Editing a nanobody against a HicB-like antitoxin

The target was a bacterial protein containing a HicB-like antitoxin domain.

Target sequence: MKKYAIVVERAERNYAAYVPDLPGCVATGVTVEETERHLREAIELHIEGMREDGLEVPDPSSIVDYLEIAGGLL

Starting nanobody, numbered sequentially along the chain: QVQLVETGGGLVQTGGSLRLSCKASGRTSGIAAMGWFRQAPGKERDFVAKIYARYGDTTYADSVKGRFTISRDNASNMVYLLMNNLKPEDTAVYYCAAEIYDYLAPPPENYTEYWGQGTQVTVSS

All structures and binding effects described here were computed, and none was measured.

The first variant carried Y103->R in the nanobody's CDR3. The tyrosine had rested against the target's H46, G49, M50, D53 and L55 and hydrogen-bonded to D53. The edit was predicted to improve binding greatly, and this variant became the current lead. Arginine gave up L55, kept the other contacts and formed a salt bridge with D53. Added positive charge probably suited this acidic stretch of helix, although contacts also shifted in CDR1 and CDR2.

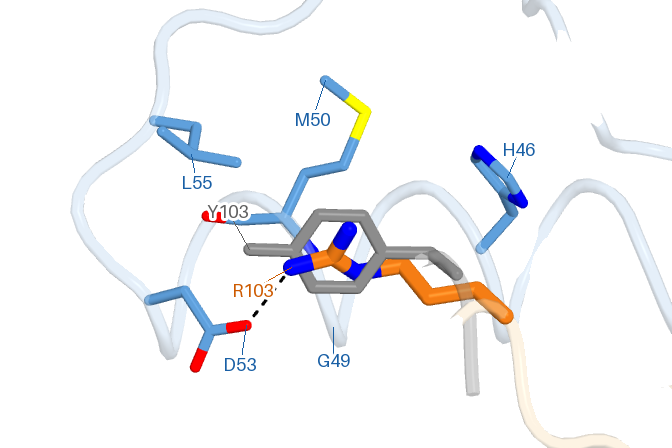
Y103->R beside target residues H46, G49, M50, D53 and L55, with the old side chain gray, the new one orange and the target's residues blue. Throughout, dashed lines are the polar contacts of just the one model drawn; the text goes by what most predictions agree on, which may be fewer bonds.

Next came A32->L in CDR1, where alanine had reached only the target's E41. The result was a predicted gain, and the edit joined R103 in the current lead. Leucine spread across the target's H38, E41, A42 and L45, while the binder's Y52 moved its hydrogen bond from target H38 to E34. The larger hydrophobic side chain likely filled space against the helix that alanine had left empty.

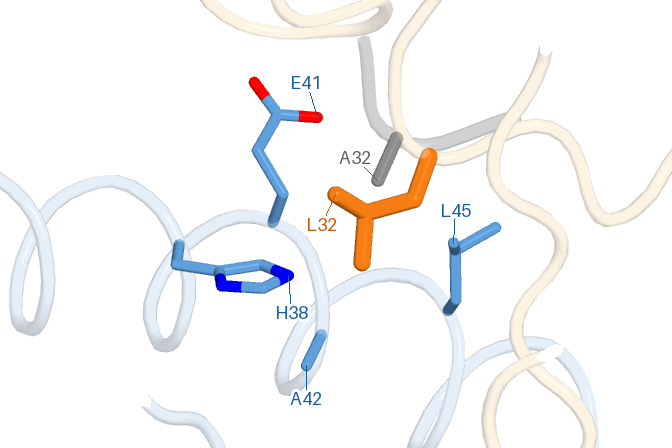
A32->L with target residues H38, E41, A42 and L45.

A53->D + R54->T + Y101->H edited CDR2 and CDR3 together. The binder's A53 had grazed the target's E41, R54 had formed salt bridges with E44 and E48, and Y101 had covered A42, L45 and H46, hydrogen-bonding to H46. This combination was expected to hurt badly, and no reliable bound arrangement emerged. Removing a positive charge and adding a negative one near target glutamates was a plausible cause, but so was shrinking the ring at 101.

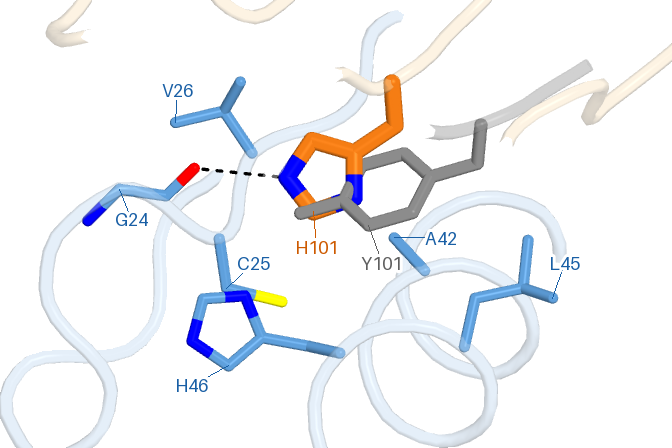
Y101->H near target residues V26, A42, L45 and H46.

In G30->S + I31->L + Y55->W, the two CDR1 residues had only brushed the target's L45, while Y55 in CDR2 had lain along R40, E41 and E44 with hydrogen bonds to both glutamates. Predicted binding was essentially unchanged, so the current lead stayed. The CDR1 contacts remained marginal, and tryptophan preserved both hydrogen bonds and the packing against R40 and E44. One large aromatic apparently could stand in for another here.

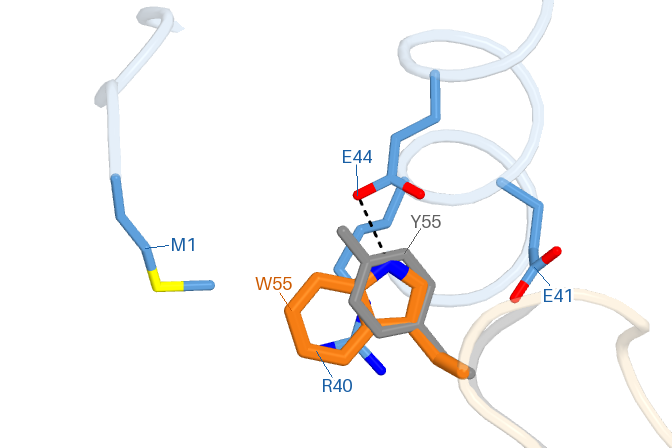
Y55->W with target residues R40, E41 and E44.

Y52->W + Y55->H + Y101->K replaced three binder tyrosines. Y52 had hydrogen-bonded to the target's E34 and leaned on H38 and E41, Y55 had covered R40, E41 and E44, and Y101 had covered A42, L45 and H46. A large predicted loss followed, with no dependable placement of the nanobody. Changing so much of the aromatic surface probably spoiled its fit to the helix, though no single edit could be blamed.

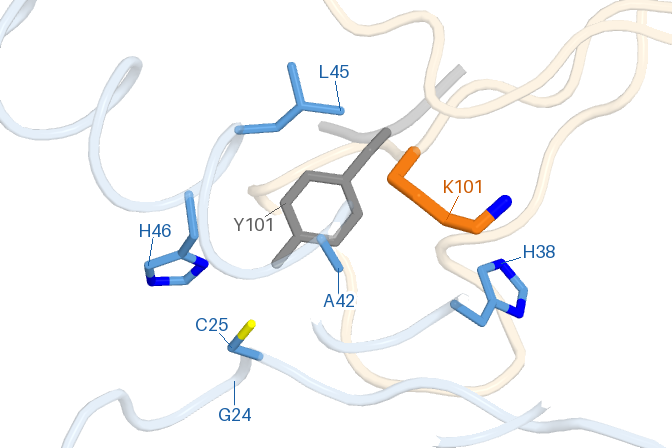
Y101->K near target residues A42, L45 and H46, with the variant laid onto the earlier design's pose.

R103->Y restored the original tyrosine, now alongside L32. Arginine had touched the target's H46, G49 and M50 and paired with D53. The reversal was predicted to impair binding severely, and it was set aside. Tyrosine regained target L55 but offered D53 only a hydrogen bond, and the binder's K50 and Y52 both lost hold of target E34. In this setting, charge seemed to matter more than the extra packing.

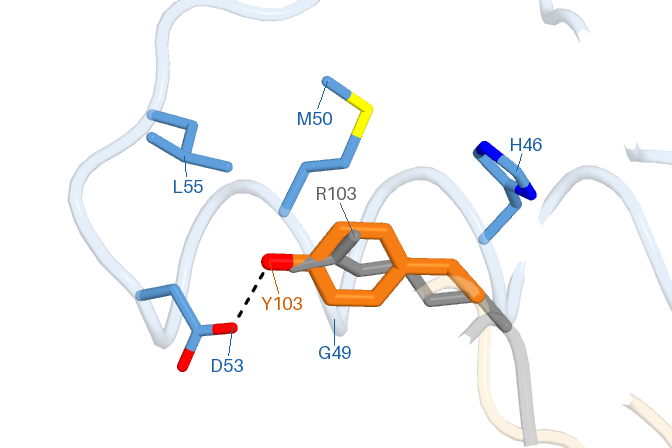
R103->Y with target residues H46, G49, M50, D53 and L55.

K50->Y changed a CDR2 lysine that had formed a salt bridge with the target's E34. It was expected neither to help nor to hurt, and the current lead kept its lysine. The tyrosine made no steady contact with the target. That salt bridge therefore looked dispensable, perhaps because a charge pair exposed to water contributes little.

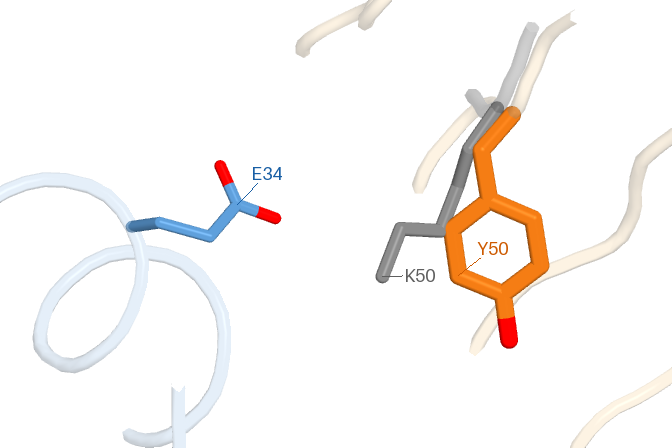
K50->Y with target residue E34.

The next variant was K50->S + Y101->A + Y111->M. Besides the lysine paired with target E34 and the ring over A42, L45 and H46, it replaced a CDR3 tyrosine that had touched the target's V26 and H38 and hydrogen-bonded to the V26 backbone. The predicted loss was large, and the complex could not be modelled with confidence. Since the lysine had already been replaced without apparent cost, removal of the two CDR3 rings was the likelier explanation.

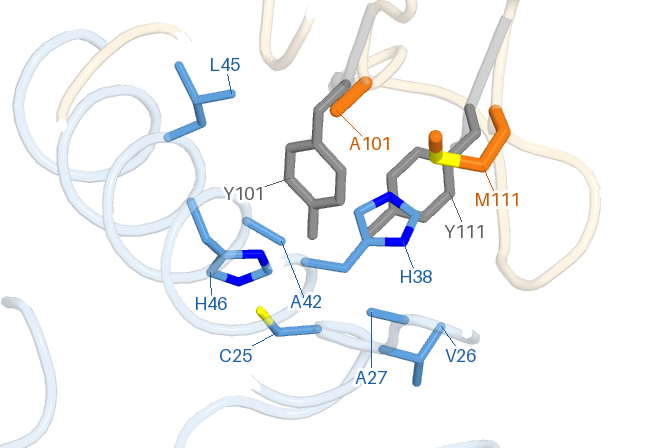
Y101->A and Y111->M near target residues V26, H38, A42, L45 and H46, with the variant laid onto the earlier design's pose.

G30->A + L32->I + R54->E altered a glycine at the fringe of the target's L45, the leucine spanning H38, E41, A42 and L45, and the arginine paired with E44 and E48. Together the edits were expected to hurt greatly, and they left the binding position uncertain. A glutamate facing two target glutamates would be repelled, which made the charge reversal a natural suspect, although the CDR1 edits may have contributed.

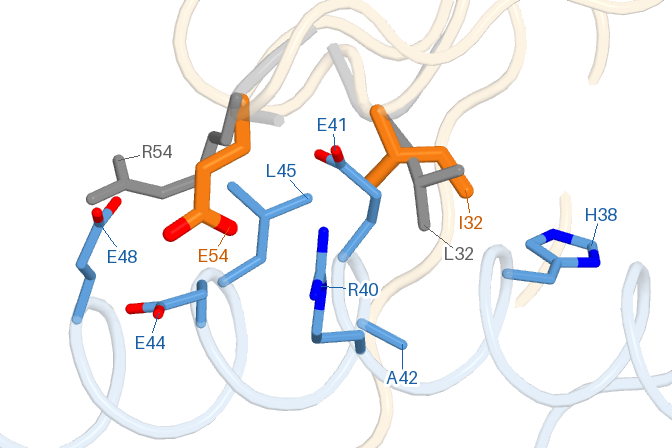
L32->I and R54->E near target residues H38, E41, E44, L45 and E48, with the variant laid onto the earlier design's pose.

S29->R + E99->L + R103->Y combined one CDR1 edit with two in CDR3. S29 had just skimmed the target's L45, E99 had hydrogen-bonded to H38, and R103 had paired with D53. The set was predicted to improve binding and became the current lead, with L32 retained. R29 formed a salt bridge with the target's E52, and Y103 recovered its contact with L55 and its hydrogen bond to D53. L99 hardly reached target H38, which now hydrogen-bonded to the binder's Y111.

Because R103->Y alone had been a large predicted loss, one or both companion edits must have made the difference. R29 may have taken over supplying positive charge near the target's E52 and D53, while losing E99 removed a negative charge facing an acidic surface. No variant separated these possibilities.

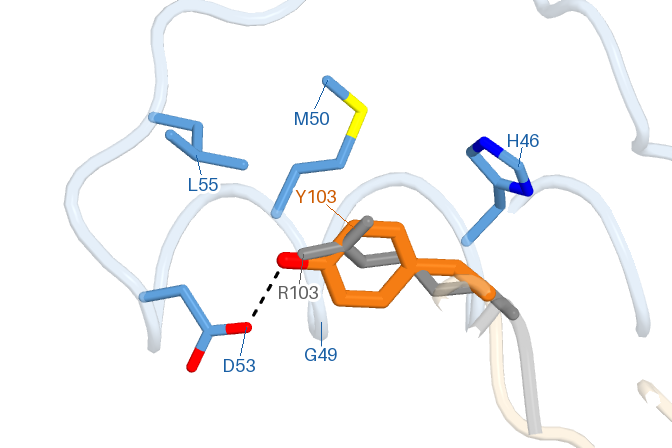
R103->Y with target residues H46, G49, M50, D53 and L55.

G30->N + G56->D + L104->G made one edit in each CDR, at residues that had only lightly touched the target's L45, E41 and D53, respectively. The outcome was a large predicted loss. N30 stayed marginal, and neither D56 nor G104 held a steady contact. The binder's L32 lost target H38, and its Y52 lost E34. Removing two glycines and introducing another may have reshaped the loops and disturbed stronger contacts nearby.

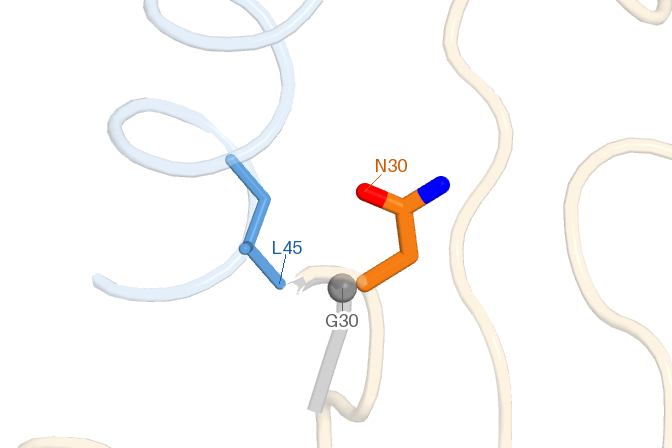
G30->N with target residue L45.

In A53->L + G56->N + N110->Y, two small CDR2 residues at the edge of the target's E41 were enlarged, as was a CDR3 asparagine that had hydrogen-bonded to the backbone of target G24. These edits were predicted to impair binding sharply, and no trustworthy complex was obtained. Crowding in CDR2 or loss of the backbone bond could each have been responsible.

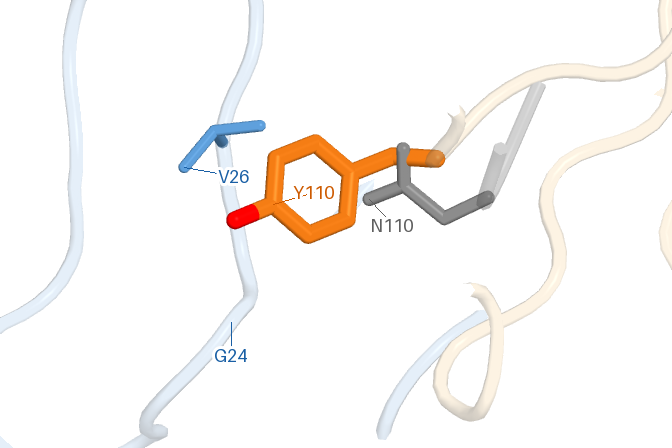
N110->Y near target residues G24 and V26.

G56->I was then tried alone, replacing the CDR2 glycine that had grazed the target's E41. It was expected to hurt a great deal. Isoleucine found no lasting contact, the binder's L32 lost target H38 and A42, and K50 lost E34. New salt bridges from the binder's R29 to target D53 and from D57 to target R37 evidently did not compensate. Glycine can adopt backbone angles that other residues resist, and the CDR2 turn probably relied on that freedom.

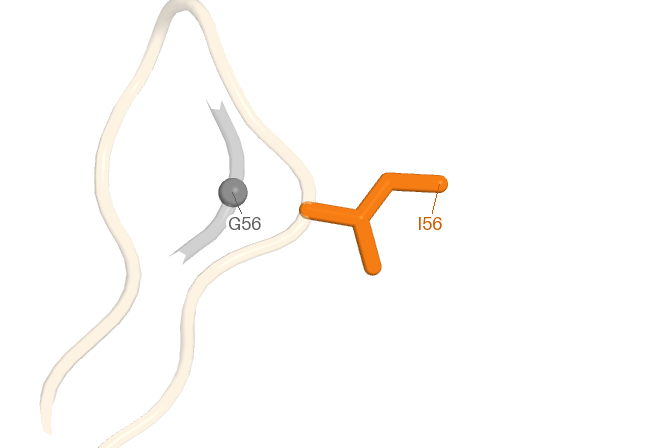
G56->I, with no target residue close enough to be drawn.

R29->F + Y55->D + Y101->L replaced the arginine paired with the target's E52, the tyrosine along R40, E41 and E44, and the tyrosine over A42, L45 and H46. Here the predicted loss was severe, without a credible bound structure. The variant had given up a salt bridge and two well-placed rings while putting an acid near target glutamates, and any of these might have mattered.

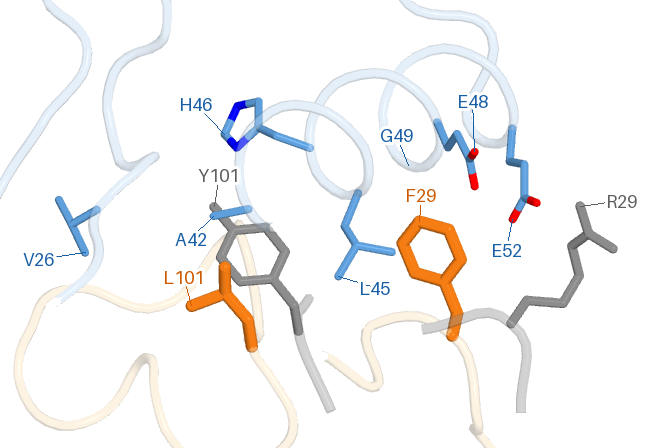
Y101->L and R29->F near target residues A42, L45, H46 and E52.

L32->V + Y101->F + Y111->N trimmed three binder side chains. L32 had spanned the target's H38, E41, A42 and L45, Y101 had covered A42, L45 and H46, and Y111 had hydrogen-bonded to H38 and the V26 backbone. The variant was predicted to impair binding, though only moderately. Valine no longer reached A42 or L45, and asparagine kept only the V26 bond. Phenylalanine preserved the ring contacts and added target C25, but lacked the hydroxyl that had bonded to H46. Keeping a six-membered ring at 101 may have limited the damage.

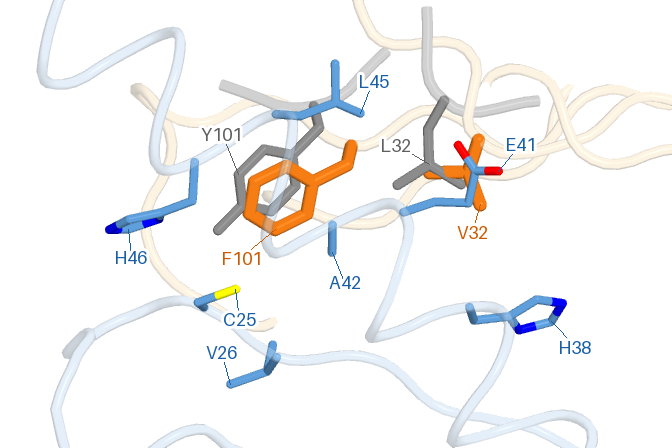
Y101->F and L32->V with target residues C25, H38, E41, A42, L45 and H46.

Y101->T changed only the CDR3 tyrosine that had lain over the target's A42, L45 and H46 and hydrogen-bonded to H46. A large predicted loss resulted. Threonine reached only L45, and further away the binder's L32 lost target H38 and its K50 lost E34. A hydroxyl on a short side chain was apparently no substitute for the ring's reach and breadth, consistent with the predicted losses in every other variant edited here.

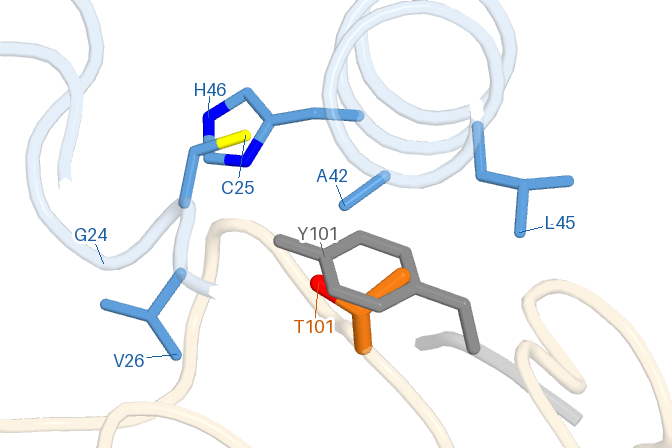
Y101->T near target residues A42, L45 and H46.

G56->A + D57->E + P107->V involved the glycine near the target's E41, an aspartate that had touched R37 and paired with R40, and a CDR3 proline resting on G24 and V26. The combination was expected to hurt considerably. Valine kept the proline's contacts, E57 paired with target R37 instead, and A56 made no stable contact. The binder's L32 and K50 lost the same contacts as with G56->I, suggesting that even a methyl group at 56 disturbed the loop, though this edit was not isolated.

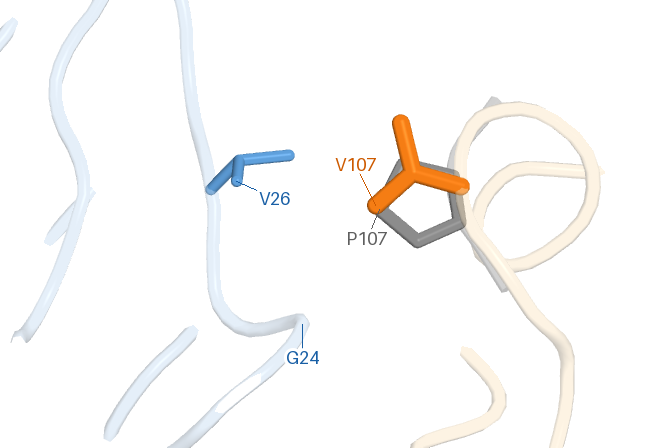
P107->V with target residues G24 and V26.

Y103->T + L104->Y + P107->S was confined to CDR3. Y103 had covered the target's H46, G49, M50, D53 and L55, L104 had brushed D53, and P107 had sat against G24 and V26. The edits were predicted to impair binding heavily, leaving no well-defined complex. Threonine was probably too short for the patch that tyrosine and arginine had both covered, and losing proline may also have loosened the loop.

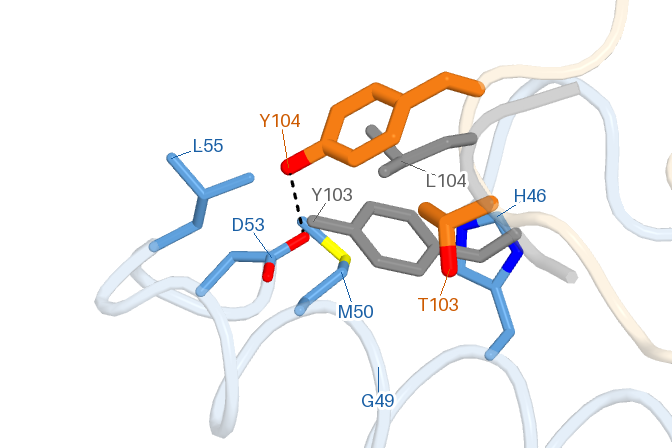
Y103->T and L104->Y near target residues H46, G49, M50, D53 and L55.

The best design overall differed from the start by S29->R + A32->L + E99->L, with position 103 back at tyrosine. It showed a large predicted gain over the starting nanobody, and its interface was modelled with confidence.

Final sequence: QVQLVETGGGLVQTGGSLRLSCKASGRTRGILAMGWFRQAPGKERDFVAKIYARYGDTTYADSVKGRFTISRDNASNMVYLLMNNLKPEDTAVYYCAALIYDYLAPPPENYTEYWGQGTQVTVSS

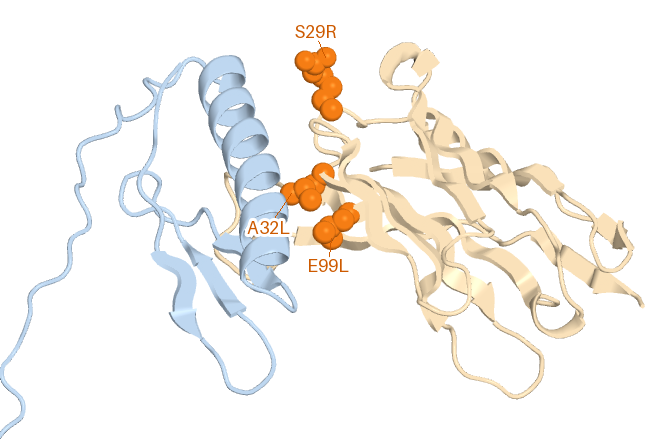
The whole final complex, with the target pale blue, the binder pale orange and the side chains that differ from the start as orange spheres.

Taken together, the predictions favored broad coverage of the target's helical face. At its center they favored leucine at binder position 32, against target H38, E41, A42 and L45, and tyrosine at 101, against A42, L45 and H46. Position 103 suited a long side chain reaching target H46, M50 and D53: arginine was preferred at first, and tyrosine served once R29 and L99 were present. The binder's Y52 and Y55 extended the aromatic surface, with tryptophan tolerated at 55, while P107, N110 and Y111 held the target's G24, V26 and H38, though these positions were edited only in combinations.

Around that core, the predictions favored positive charge facing the target's acids, with binder R54 at E44 and E48 and an arginine at 29 or 103 near E52 and D53. The salt bridge from binder K50 appeared optional. They argued against replacing the binder's G56 or shrinking Y101 and, on the weaker evidence of combined edits, against trimming L32 or placing acids at binder positions 53 to 55.